# Fitting a nanobody to the side of NAD synthetase

On the NH(3)-dependent NAD(+) synthetase (NadE) of *Coprothermobacter proteolyticus*, a helix runs beside a beta strand, joined to it by a short loop. This patch of mixed charged and hydrophobic side chains is the surface our binder, a 124-residue nanobody, comes to cover.

Target sequence: MNTAMEETQRIEQFLRKALVSERKHGYLIGVSGGLDSAVVLKLLVQAVGKENVLGLILPDRDTEKKSTTLARSLLEQEKVPYKVISMTPLLRHLGVYKDMPLFLLPTRGLKESIVRRFYNDYTKKLNKPVFFAQWEEPPTQLPYFYEGIAYYRIKHRVRMATLYYYAEKNDYLLVGCTNLSERLIGFYVKYGDDVCDVAPIAHLYKTEVRQLSEYLSVPEDIRNRPPSPDLIPGITDEYSLGINYETLDQILAGLEEGKTAEDLKQLFPADIVELVINQVKFTQKLEGKPYMLKRA

Starting nanobody: DVQLVESGGGLVQPGGSLRLSCAASGRTFSEYAVGWFRQAPGKEREFIGAISYSGDSTYYAVSEKGRFTISRDNSKNTLYLQMNSLRPEDTAVYYCAAEPGWFDLEDSSEYDYWGQGTLVTVSS

All structures and binding outcomes here are computed, not measured. Residues are numbered sequentially along each chain, with no antibody numbering scheme.

Each variant edits the template, meaning the best nanobody so far. The first template is the starting design, which has no reliable placement on the target.

## The CDR2 and CDR3 loops

Q: How do Phe103 to Tyr and Glu106 to Tyr, both in CDR3, affect binding?

A: The predicted effect is neutral. Adding a hydroxyl and trading an acid for an aromatic ring leave the binder without a dependable pose, so the template stays.

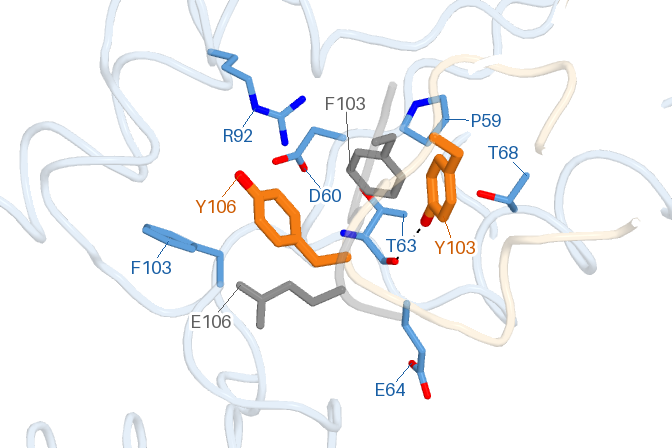
Phe103 to Tyr and Glu106 to Tyr near target Asp60, Glu64 and Arg92, with the old binder overlaid on the new pose (old side chains gray, new ones orange, target residues blue). The close-ups each come from a single predicted structure, whose polar contacts are dashed; only those that persist from model to model count as bonds in the text.

Q: Do Ser57 to Ile in CDR2 and Phe103 to Tyr weaken the interaction?

A: No, the prediction is just as poor as before. With a hydrophobic side chain in CDR2 alongside Tyr103, the binder still finds no convincing site.

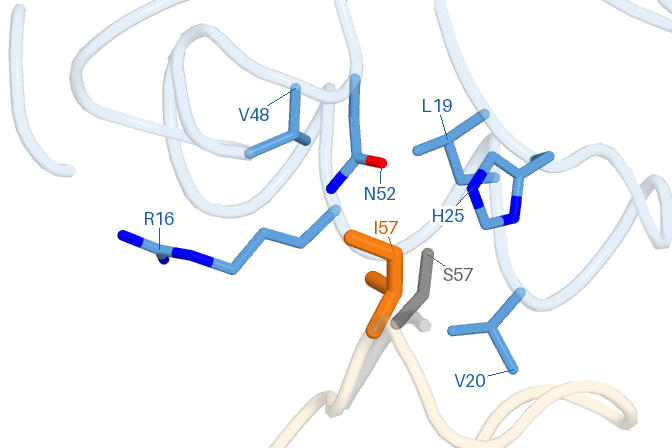
Ser57 to Ile near target Leu19, Val20 and Val48, with the old binder overlaid on the new pose.

Q: What do Gly101 to Thr and Glu110 to Trp, both in CDR3, do to complex formation?

A: They are predicted to leave it unaffected. Both add bulk to the loop, but the placement remains too uncertain to interpret.

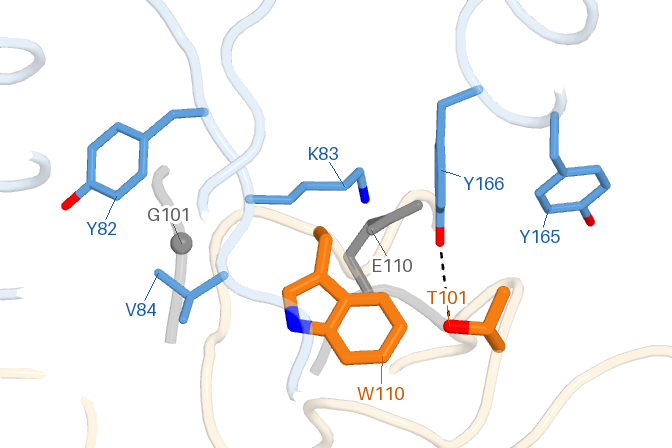
Glu110 to Trp and Gly101 to Thr near target Tyr82, Lys83 and Val84.

Q: Is the interaction likely to be reinforced by Tyr53 to His in CDR2 with Phe103 to Tyr?

A: Yes, the predicted gain is large, and this becomes the template. A defined pose appears. Binder His53 rests against Arg72 and Glu76 on the target helix and hydrogen bonds to Glu76. Binder Tyr103 lies against target Leu54 and Lys83 and hydrogen bonds to target Asn170.

Tyrosine offers a hydroxyl that phenylalanine lacks, which may suit this partly polar spot. Yet Tyr103 has appeared twice without helping, so the gain seems to need the pairing.

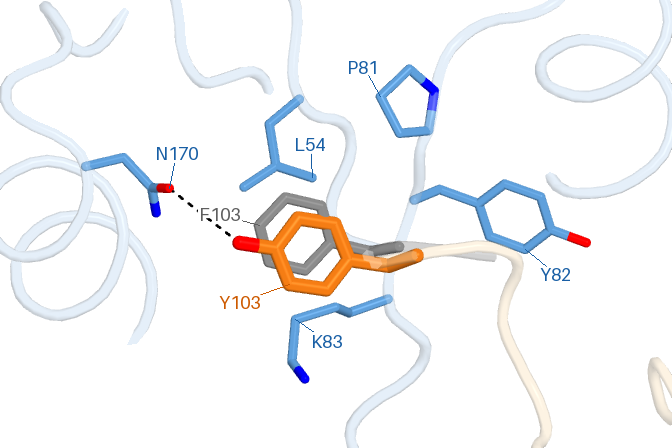
Phe103 to Tyr beside target Leu54, Lys83 and Asn170.

Q: How does a variant with His53 to Glu, Ser57 to Glu and Tyr103 to Gln bind compared with the template?

A: It is predicted to bind about as well, and the template stays. The pose is different, however. The old contacts of these positions, including binder Ser57's hydrogen bond to target Lys79, give way to new ones. Both glutamates form salt bridges with target Arg61 and Arg92, while binder Gln103 hydrogen bonds to target Arg108 and nearby backbone. The added acids plausibly favor this more basic patch.

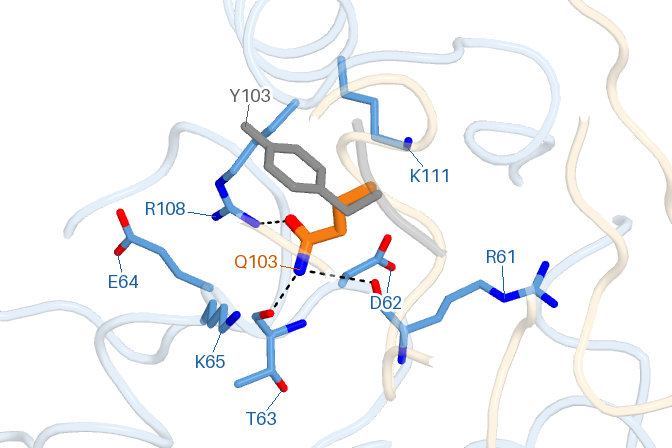
Tyr103 to Gln among target Arg61, Thr63 and Arg108, with the old binder overlaid on the new pose.

## Binder position 53 and the target helix

Q: What is the effect of His53 to Tyr with Glu106 to Thr?

A: Strongly unfavorable: predicted binding suffers badly. Binder His53's contacts with the helix vanish along with the defined pose. Binder Glu106 has no stable target contact in the template, so position 53 is the likelier cause.

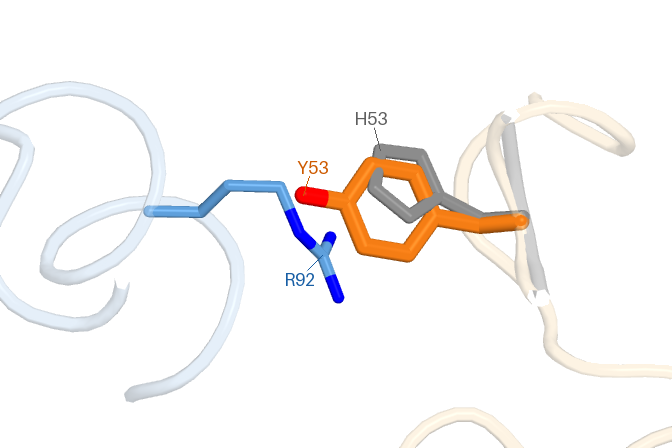
His53 to Tyr near target Arg92, with the old binder overlaid on the new pose.

Q: Does His53 to Tyr weaken the interaction when paired with Arg27 to Ser in CDR1?

A: Yes, the modelled interaction is far weaker, and the binder has no clear placement. Its Arg27 has no regular partner on the target, so suspicion again falls on losing the histidine.

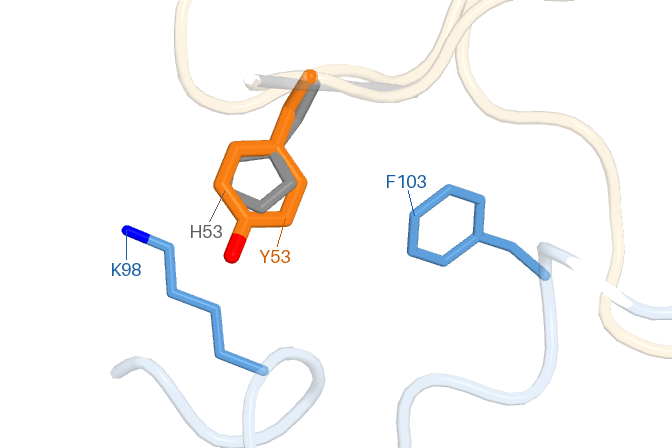
His53 to Tyr near target Lys98 and Phe103, with the old binder overlaid on the new pose.

Q: What happens to complex formation with His53 to Tyr and, in CDR3, Ser108 to Ala?

A: The prediction is that it is probably disfavored. Binder Ser108 has no lasting contact to lose, but the pose becomes unreliable once more.

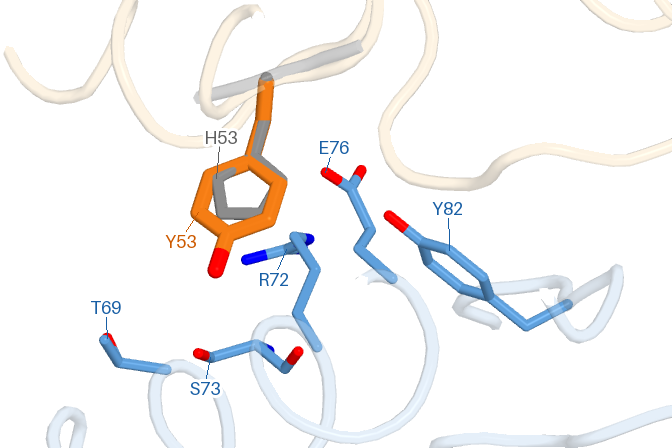
His53 to Tyr near target Arg72, Ser73 and Glu76.

Q: Are His53 to Tyr and Asp56 to His, both in CDR2, likely to reinforce the interaction?

A: No, they are predicted to undermine it severely. In the template, binder Asp56 only grazes target Lys79 while His53 engages the helix. With both replaced, no trustworthy pose remains, and the template keeps its histidine.

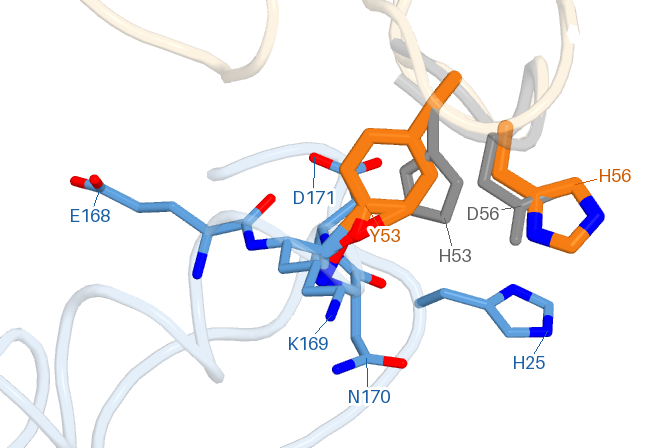
His53 to Tyr and Asp56 to His near target Glu168, Lys169 and Asn170, with the old binder overlaid on the new pose.

Q: How does His53 to Tyr with Asp107 to Thr and Ser108 to Pro compare with the template?

A: It is predicted to bind more tightly, and all three edits carry forward. Binder Tyr53 sits against target Arg72 and Glu76 as histidine does, but hydrogen bonds to the backbone of target Ser73 instead. Binder Ser57 loses its bond to target Lys79.

So tyrosine can fit here, depending on the rest of the binder. CDR3 positions 107 and 108 make no consistent target contact before or after. They may act through loop shape, since proline restricts the backbone.

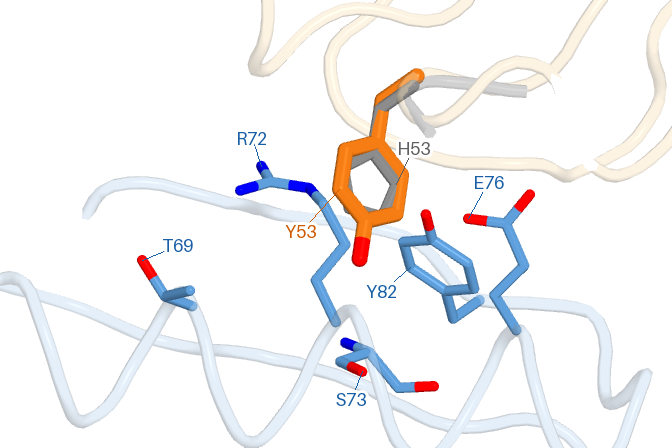
His53 to Tyr beside target Arg72, Ser73 and Glu76.

## CDR3, the target strand and the neighboring helix

Q: How do Glu99 to Gln, Thr107 to Asp and Asp112 to Lys affect binding?

A: Favorably: predicted binding improves slightly, and this becomes the template. CDR3 is now less negative overall, but none of these residues steadily touches the target, so contacts do not explain the gain.

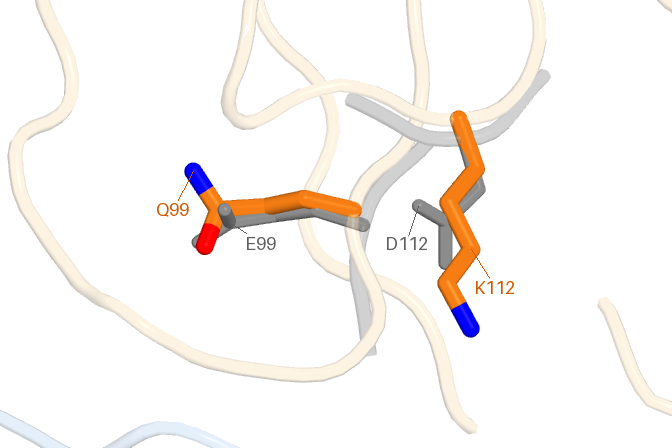
Glu99 to Gln and Asp112 to Lys, with no target residue close enough to draw.

Q: Do Ser52 to Glu, Ser57 to Met, Gly101 to Val and Glu110 to Thr weaken the interaction?

A: Yes, it is computed to be far weaker, and the pose is no longer credible. In the template, binder Ser52 hydrogen bonds to target Glu76, and binder Glu110 forms a salt bridge with target Lys83. Binder Ser57 and Gly101 only brush the surface.

Glu52 would face another acid, Thr110 cannot form a salt bridge, and Val101 may crowd the strand. Any of these could contribute.

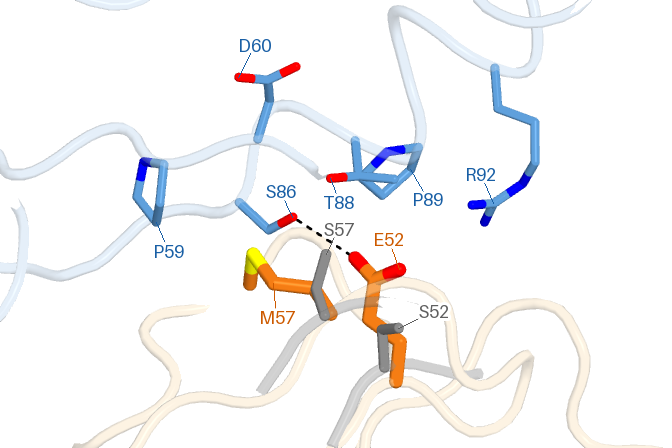
Ser52 to Glu and Ser57 to Met near target Asp60, Ser86 and Arg92, with the old binder overlaid on the new pose.

Q: What do Glu31 to Tyr in CDR1, Tyr53 to Asp and Pro100 to Tyr do to complex formation?

A: It is predicted to be strongly disfavored, with no settled pose. In the template, binder Glu31 and Pro100 both hydrogen bond through their backbones to target Arg72, and Pro100 leans on target Val84. Asp53 would replace a packing ring with a negative charge near target Glu76, and the two new tyrosines may be too bulky. The effects cannot be separated.

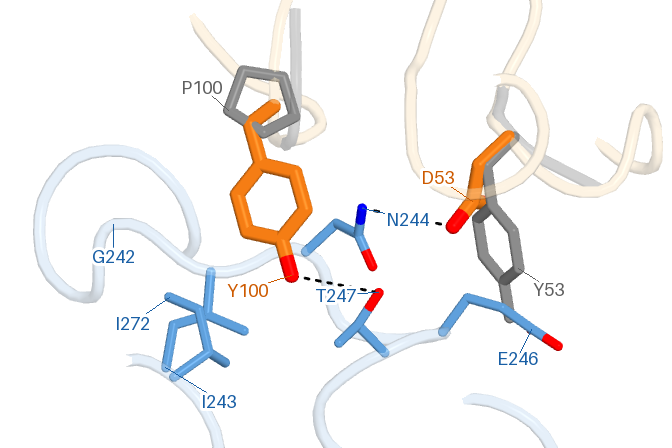
Pro100 to Tyr and Tyr53 to Asp near target Ile243, Asn244 and Glu246, with the old binder overlaid on the new pose.

Q: Are Arg27 to Phe, Pro100 to Glu, Pro108 to Ser and Lys112 to Gln likely to reinforce the interaction?

A: Yes, a slight gain is predicted, and the template takes all four. Binder Glu100 keeps the packing against target Val84, adds a backbone-to-backbone hydrogen bond with it, and forms a salt bridge with target Arg72. That arginine loses its bonds to the binder backbone at 100 and 31, and binder Glu31 now rests against it instead.

Unlike proline, glutamate has a backbone NH to offer a strand. That may explain the gain, though the other three edits, which lack stable contacts, could also matter.

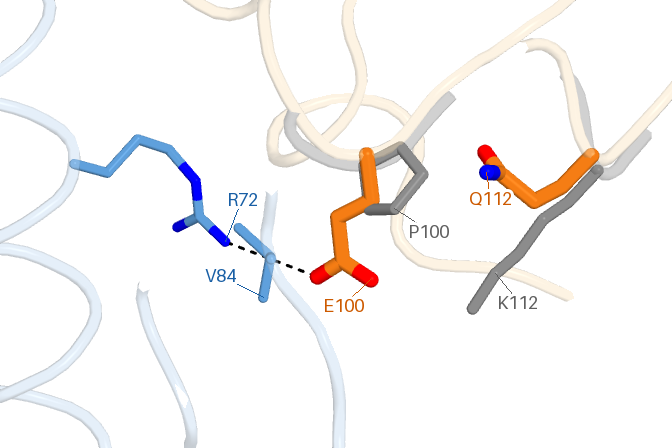
Pro100 to Glu and Lys112 to Gln, with target Arg72 and Val84.

## Around target Glu76 and Lys83

Q: How does a variant with Tyr53 to Ile, Asp56 to Asn and Glu110 to Asp bind compared with the template?

A: It is predicted to bind far more weakly, and its placement is uncertain. Asn56 removes a binder charge lying close to target Glu76, which ought to ease repulsion. But Ile53 lacks tyrosine's ring and hydroxyl, and the shorter Asp110 may not reach target Lys83. Either loss could outweigh that relief.

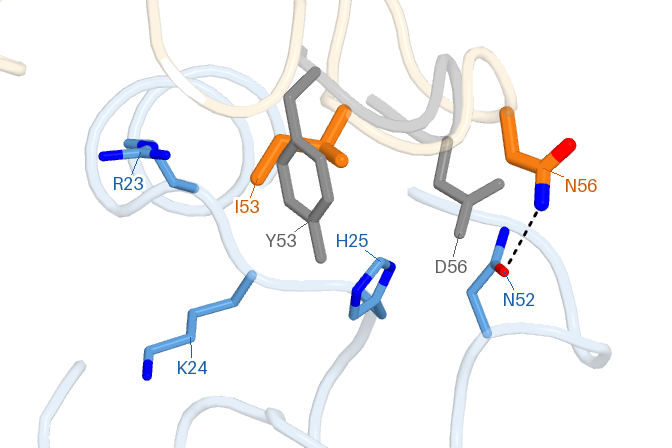
Tyr53 to Ile and Asp56 to Asn near target Arg23, Lys24 and His25, with the old binder overlaid on the new pose.

Q: What is the effect of Ser30 to Asp, Asp56 to Gly, Tyr111 to Phe and Gln112 to Lys?

A: Mildly favorable: predicted binding improves slightly, and the edits are kept. Binder Gly56 just skims target Glu76, where Asp56 puts a like charge. Reduced repulsion is a plausible reason, though it is not isolated from the CDR1 and CDR3 edits, which make no persistent contacts.

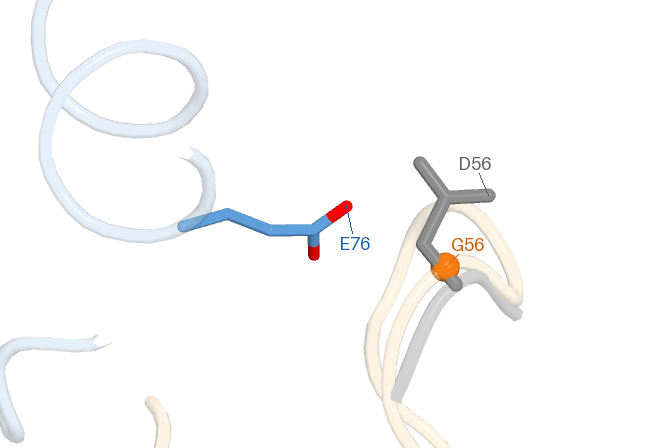
Asp56 to Gly beside target Glu76.

## The whole interface

This last variant is the best overall. It is predicted to bind far better than the start, with moderate confidence in the modelled interface.

Final nanobody: DVQLVESGGGLVQPGGSLRLSCAASGFTFDEYAVGWFRQAPGKEREFIGAISYSGGSTYYAVSEKGRFTISRDNSKNTLYLQMNSLRPEDTAVYYCAAQEGWYDLEDSSEFKYWGQGTLVTVSS

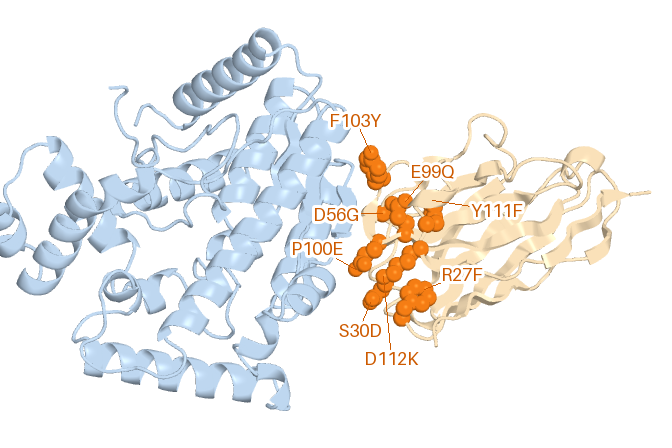
The final complex, with the target pale blue, the binder pale orange and side chains that differ from the start as orange spheres.

At the target helix, the predictions favor small hydrogen-bond donors and a polar ring. Binder Ser52 and Ser54 bond to target Glu76, while binder Glu31 lies against target Arg72. Binder position 53 covers both of those target residues, as histidine or, in a suitable sequence background, tyrosine.

Along the target strand, they favor backbone pairing supported by side-chain packing: binder Glu100 with target Val84, and binder Trp102 with target Tyr82. Glu100's salt bridge is absent from the final model, so its backbone may matter more than its charge. Binder Tyr103 supplies an aromatic face for target Leu54 and Lys83, and binder Glu110 offers that lysine a long acidic side chain.

The cautions come from combined edits and are less certain. The predictions favor keeping acids away from binder positions 52, 53 and 56 near target Glu76, avoiding large or branched hydrophobic side chains at 100 and 101, and neither shortening nor neutralizing binder Glu110.